User: The target is a conserved protein from Sulfolobaceae: MSLIDIMWKLVNYSIPLANDDFETYLTKDGTITEEGLNLWKDAIKAIREAYSKIDKGDKQSSFKLLSQALEKLNSIKSNKPLPPDAKVRFEEVKNNVSKAIELLKS

The starting minibinder is: MTEKERKINRRLDYLLNWAERLERSEFIRDEESQRKIRAGKEYFERGKRIFREDPEGIDEFRSERYNRQARILRELLYELLERL

A model of the two together, with the target as the first chain:
């Protein structure tokens, strides 16, 4: 899967599905704090911005943005275990960000 | 706009993005699949119009047909993503 295909999947599939979890129940039931929700929002904004930079061929900016996004995603703390489906969707976002970062290194 | 309405609008946006990607896919070219993609695209475009012009109508739009069309697009997109 190419870098641009990973980014399309991130922006249009992985993130929207995971975002439904964050917007509907994870913060409302106390699993994720408001700080965690803000980290999520900042991370997905950075990922969308990285997608734009990749489309323009700006590898340096996209690498920085994706690295910052992954750091924010890894900083999200949960007060309770994530429900299994939410955990899978969240981990898919992180894994695809990591794959994009590795492709940008090469 | 209420949180419920914002969520519906976001879902319509990504469903339309999925339909547009599927419509241009090199892997999903059979006529029946393309007919289903276009039907879903047209349906969710109508949903966006309802949302803009008459938000009260959006609850009726979220029906058994909405769920069926969304499921069709999701299943086809999953097939596309497996081939990329």
């Amino acid at each position: 899967m190419s870098l641009i295909d990973i980014m399309w999947k991130l922006v249009n599939y992985s993130i929207p599905l995971a975002n439904d979890d964050f917007e509907t129940y994870l913060t409302k039931d106390g699993t994720i704090t408001e700080e965690g929700l803000n980290l999520w929002k900042d991370a997905i904004k950075a990922i969308r911005e990285a997608y734009s930079k990749i489309d323009k061929g700006d590898k340096q900016s996209s690498f920085k943005l994706l690295s910052q996004a992954l750091e924010k995603l890894n900083s999200i703390k949960s007060n309770k275990p994530l429900p299994p489906d939410a955990k899978v969707r969240f981990e898919e976002v992180k894994n695809n960000v990591s794959k994009a970062i590795e492709l940008l290194k090469s | 706009m209420t949180e419920k309405e914002r969520k519906i609008n976001r879902r319509l946006d990504y469903l339309l993005n999925w339909a547009e990607r599927l419509e241009r896919s090199e892997f999903i070219r059979d006529e029946e699949s393309q007919r289903k993609i276009r039907a879903g695209k047209e349906y969710f475009e109508r949903g966006k119009r309802i949302f803009r012009e008459d938000p009260e109508g959006i609850d009726e739009f979220r029906s058994e047909r909405y769920n069926r069309q969304a499921r069709i697009l999701r299943e086809l997109l999953y097939e596309l993503l497996e081939r990329l």

Where do they meet?

Reply: All structures and binding effects here are computed predictions, with no experimental measurements behind them. The site is largely helical. Binder helix 1 runs along target Asp5, Trp8, Asn12, Tyr13, Pro16 and Asp20, while helix 4 covers target Trp8, Lys9 and Tyr13. Each mutant is built on, and compared with, the best design so far, the incumbent.

User: What does changing binder Arg21 to Lys do?

Reply: It is predicted to be harmless, with no gain, so the start remains the incumbent. Arg21, in helix 1, forms a salt bridge with target Asp5 and leans against Trp8. Lysine keeps only the Trp8 contact, suggesting that the bridge is dispensable.

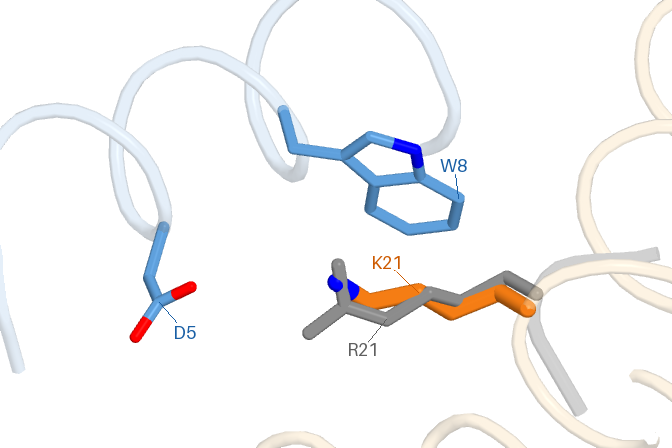
Binder Arg21 to Lys beside target Asp5 and Trp8, with the old side chain gray, the new one orange and target residues blue. These views use one predicted model apiece and draw its polar contacts as dashes; the description keeps to bonds found in a majority of the models.

User: And Tyr14 to Met with Leu81 to Tyr?

Reply: This mutant comes out far behind in the prediction. Binder Tyr14 rests on target Pro16, and Leu81, in helix 4, on target Lys9 and Tyr13. The mutant cannot be placed reliably, so its contacts are unknown and neither substitution can be singled out.

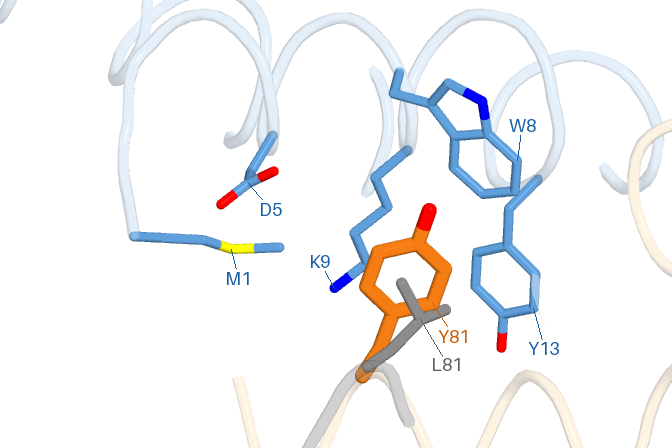
Leu81 to Tyr near target Trp8, Lys9 and Tyr13.

User: What about Tyr14 to Thr?

Reply: It is expected to help, and this mutant becomes the incumbent. Threonine still meets target Pro16 from helix 1, so a compact side chain may fit there more easily than a bulky ring.

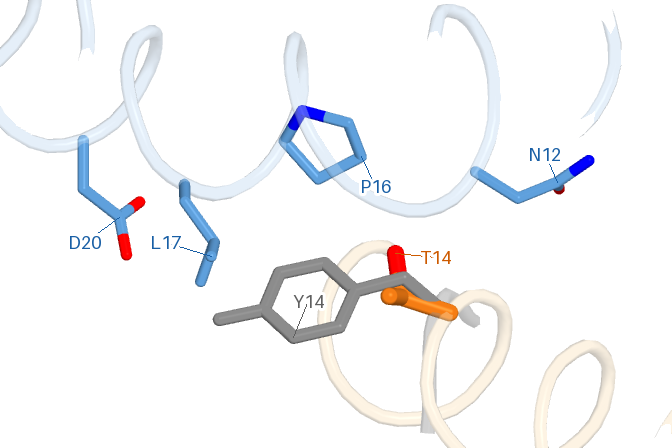
Tyr14 to Thr near target Asn12, Pro16, Leu17 and Asp20.

User: Arg11 to Thr with Arg21 to Gly?

Reply: The pair is predicted to destabilize the complex greatly. These helix 1 arginines pair with target Asp20 and Asp5, respectively, and no dependable arrangement emerges without them. Glycine could leave target Trp8 uncovered and loosen the helix, though either substitution may be responsible.

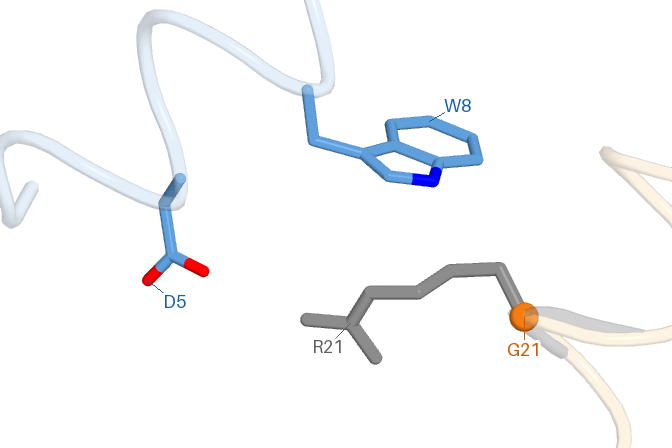
Arg21 to Gly, overlaid on the incumbent's pose, with target Asp5 and Trp8.

User: How does Arg11 to Glu fare?

Reply: It comes out about level in the prediction, so Arg11 stays. The salt bridge to target Asp20 disappears and glutamate finds no lasting partner, while binder Trp18 gains contact with target Trp8. The bridge may matter little, or the new contact may compensate.

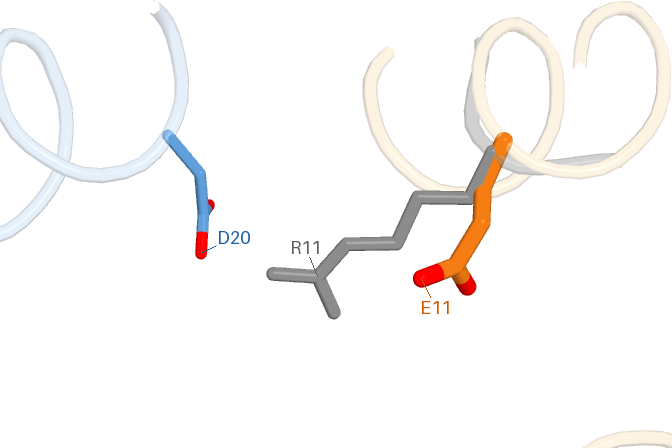
Arg11 to Glu beside target Asp20.

User: Arg11 to Leu with Thr14 to Tyr?

Reply: This mutant is much less likely to bind, by the model, and its position is uncertain. It removes the charge facing target Asp20 and restores the less favored ring at target Pro16. Leucine's share of the loss is unknown.

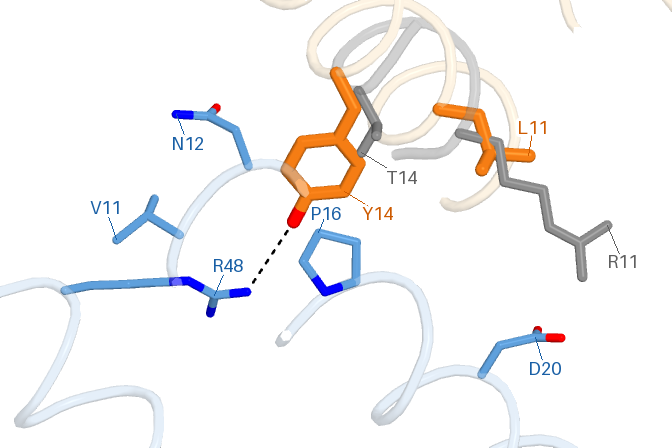
Thr14 to Tyr and Arg11 to Leu near target Asn12, Pro16 and Asp20.

User: Arg11 to Lys with Leu77 to Phe?

Reply: Together they are expected to hurt badly, leaving no trustworthy pose. Lysine retains the positive charge that suits target Asp20. Binder Leu77, in helix 4, nestles against target Trp8 and Tyr13, where a rigid ring might be crowded, but neither substitution appears alone.

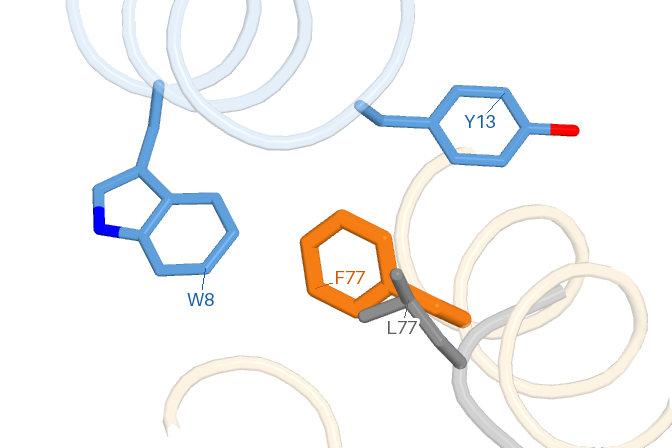
Leu77 to Phe beside target Trp8 and Tyr13.

User: What about Glu3 to Ile with Leu81 to Lys?

Reply: The combination is predicted to be very harmful, and the new contacts are unresolved. Replacing Glu3 in helix 1 removes a like charge near target Glu23, but lysine at 81 would bring one near target Lys9. That repulsion and lost hydrophobic packing could outweigh any relief.

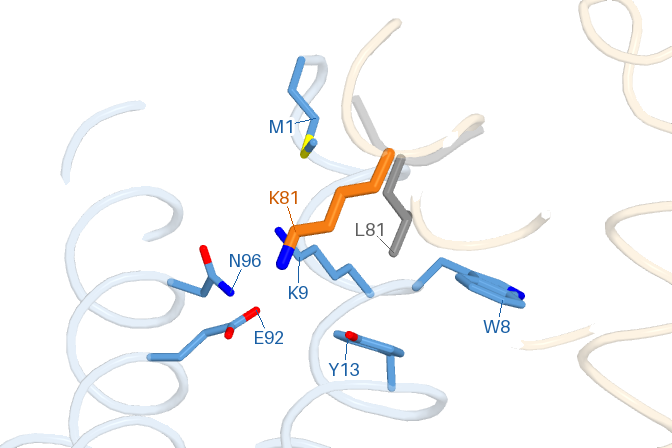
Leu81 to Lys, overlaid on the incumbent's pose, near target Trp8, Lys9 and Tyr13.

User: Lys7 to Asn with Asn17 to Ser?

Reply: The prediction puts this helix 1 mutant far behind. Binder Lys7 only grazes target Thr24, and its replacement has no stable contact. Serine keeps the hydrogen bond that Asn17 makes to target Asn12. These small differences do not explain the loss.

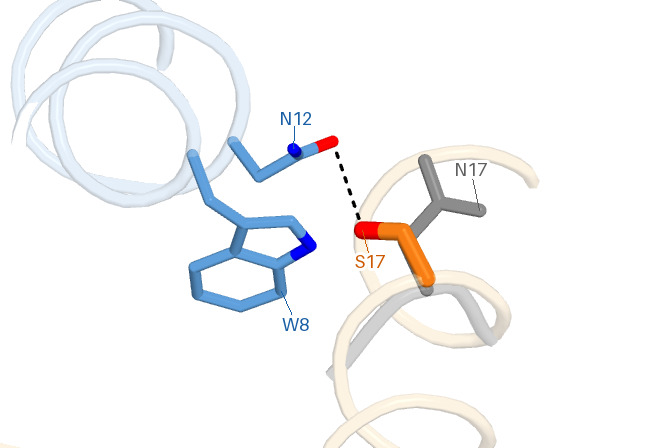
Asn17 to Ser beside target Trp8 and Asn12.

User: And Leu81 to Met?

Reply: It is predicted to destabilize the complex sharply, with no clear binding geometry. Methionine is also hydrophobic, but its flexible chain may sit less firmly than leucine against target Lys9 and Tyr13.

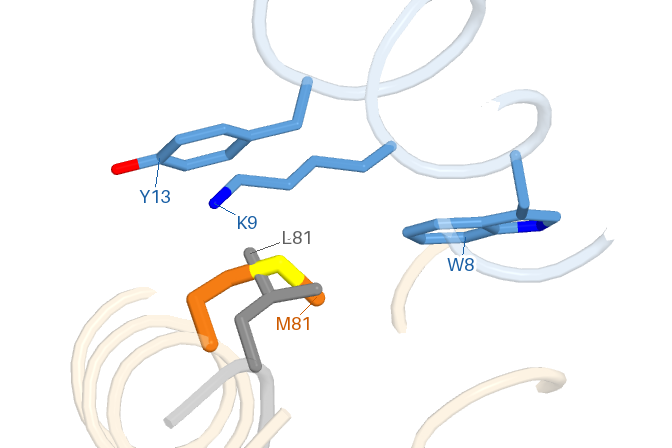
Leu81 to Met near target Trp8, Lys9 and Tyr13.

User: Thr14 to Val?

Reply: Binding is about equally likely, by the model, so Thr14 stays. Both touch target Pro16, suggesting that their small, branched shape matters more than threonine's hydroxyl.

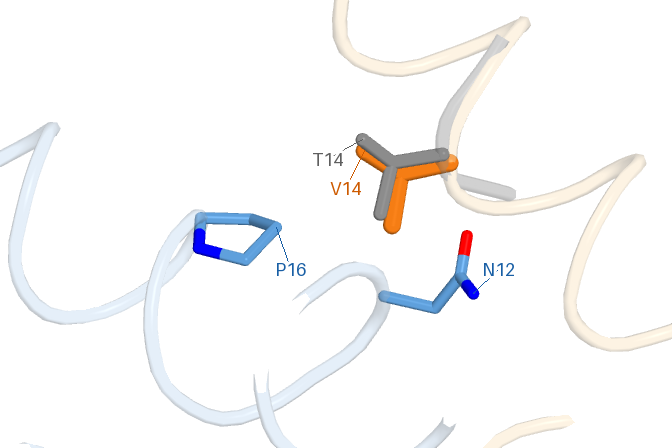
Thr14 to Val beside target Asn12 and Pro16.

User: What does Arg21 to Glu do?

Reply: It is expected to hurt greatly, and the binder has no reliable placement. Glutamate would face target Asp5 with a like charge and may cover Trp8 poorly. Since lysine is tolerated, a long, positive side chain seems to suit this spot.

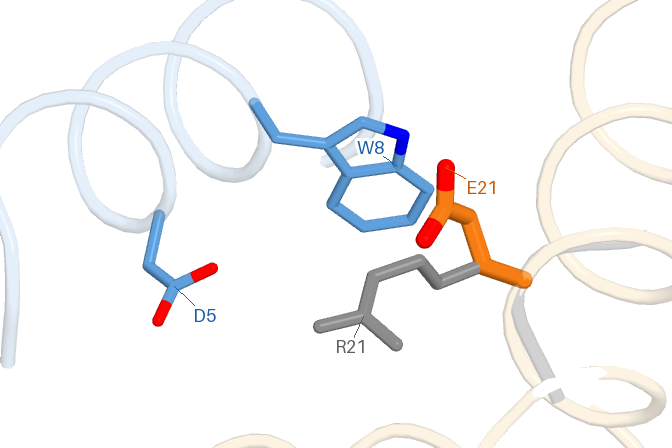
Arg21 to Glu, overlaid on the incumbent's pose, with target Asp5 and Trp8.

User: How about Asn17 to Phe?

Reply: By the model, this mutant is far less likely to bind, and where it sits is unclear. Phenylalanine cannot replace the hydrogen bond from binder Asn17 to target Asn12, and its ring may be too bulky for this polar spot.

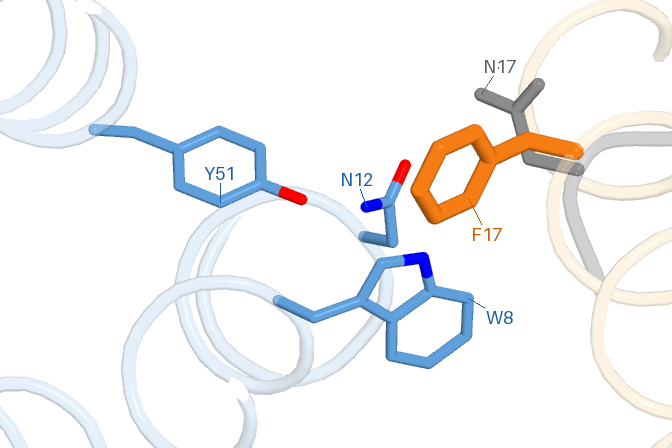
Asn17 to Phe, overlaid on the incumbent's pose, near target Trp8, Asn12 and Tyr51.

User: And Tyr78 to Glu?

Reply: This mutant comes out far ahead in the prediction and becomes the incumbent. Binder Tyr78, in helix 4, merely brushes target Tyr13. Glutamate lies against that residue and hydrogen-bonds to it, plausibly anchoring the helix through the target tyrosine's hydroxyl.

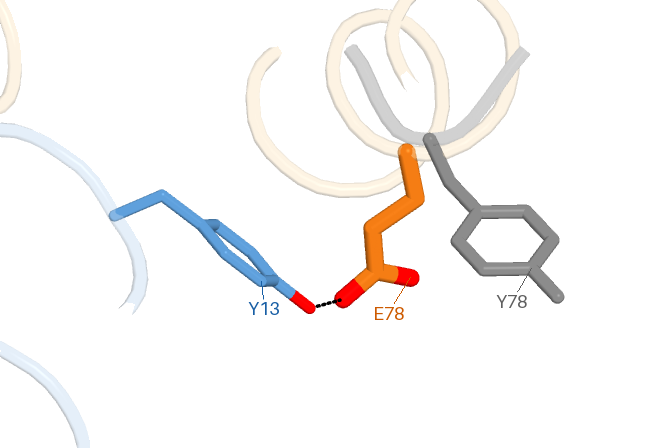
Tyr78 to Glu beside target Tyr13.

User: Arg21 to Glu with Glu78 to Leu?

Reply: The pair is predicted to be very harmful, with no convincing arrangement. Leucine cannot keep the hydrogen bond to target Tyr13, and glutamate again confronts target Asp5. Arg21 to Glu already fares badly alone, so leucine's contribution is uncertain.

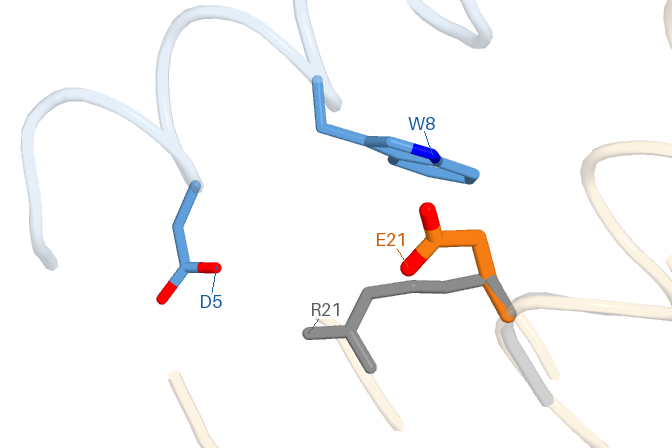
Arg21 to Glu in the double mutant, overlaid on the incumbent's pose, with target Asp5 and Trp8.

User: What about Leu77 to Ile with Leu81 to Phe?

Reply: Together they are predicted to stabilize the complex, and both are kept. Isoleucine preserves the contacts with target Trp8 and Tyr13, while phenylalanine retains target Lys9 and Tyr13 and also reaches Trp8. Broader aromatic packing may explain the gain, though neither substitution is isolated.

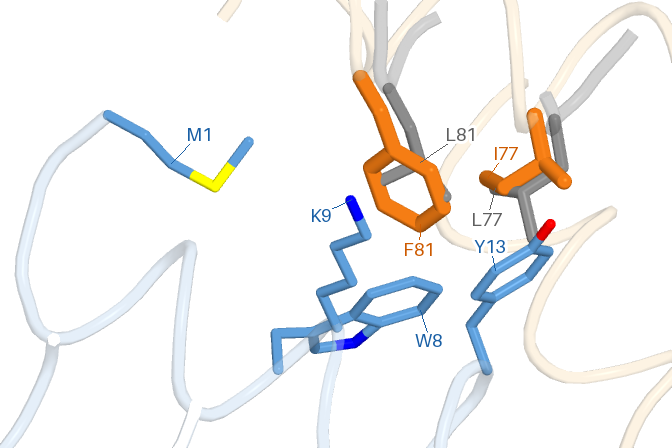
Leu81 to Phe and Leu77 to Ile near target Met1, Trp8, Lys9 and Tyr13.

User: Which design ranks highest overall?

Reply: The one carrying Thr14, Ile77, Glu78 and Phe81 comes out far ahead of the start, with a confidently predicted interface: MTEKERKINRRLDTLLNWAERLERSEFIRDEESQRKIRAGKEYFERGKRIFREDPEGIDEFRSERYNRQARILRELIEELFERL

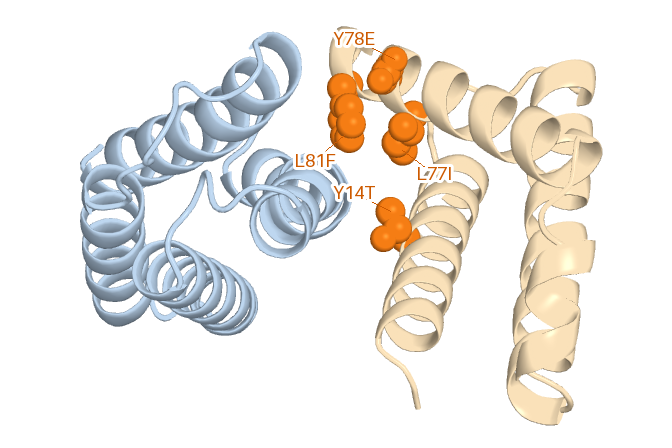
The final complex, with the target pale blue, the binder pale orange and side chains differing from the start as orange spheres.

User: What does this target want from a binder?

Reply: The predictions favor hydrophobic cover over target Trp8, Lys9 and Tyr13, best supplied here by binder Ile77 with Phe81, alongside Glu78 hydrogen-bonding to target Tyr13. In helix 1, they favor a small, branched residue at 14 against target Pro16, asparagine at 17 for target Asn12, and arginine or lysine at 21 over target Trp8. Binder Trp18, never varied, contacts target Asn12 and Tyr13, while the Arg11 salt bridge appears optional. The predictions disfavor glutamate at 21, bulky rings at 14 or 17, and methionine at 81.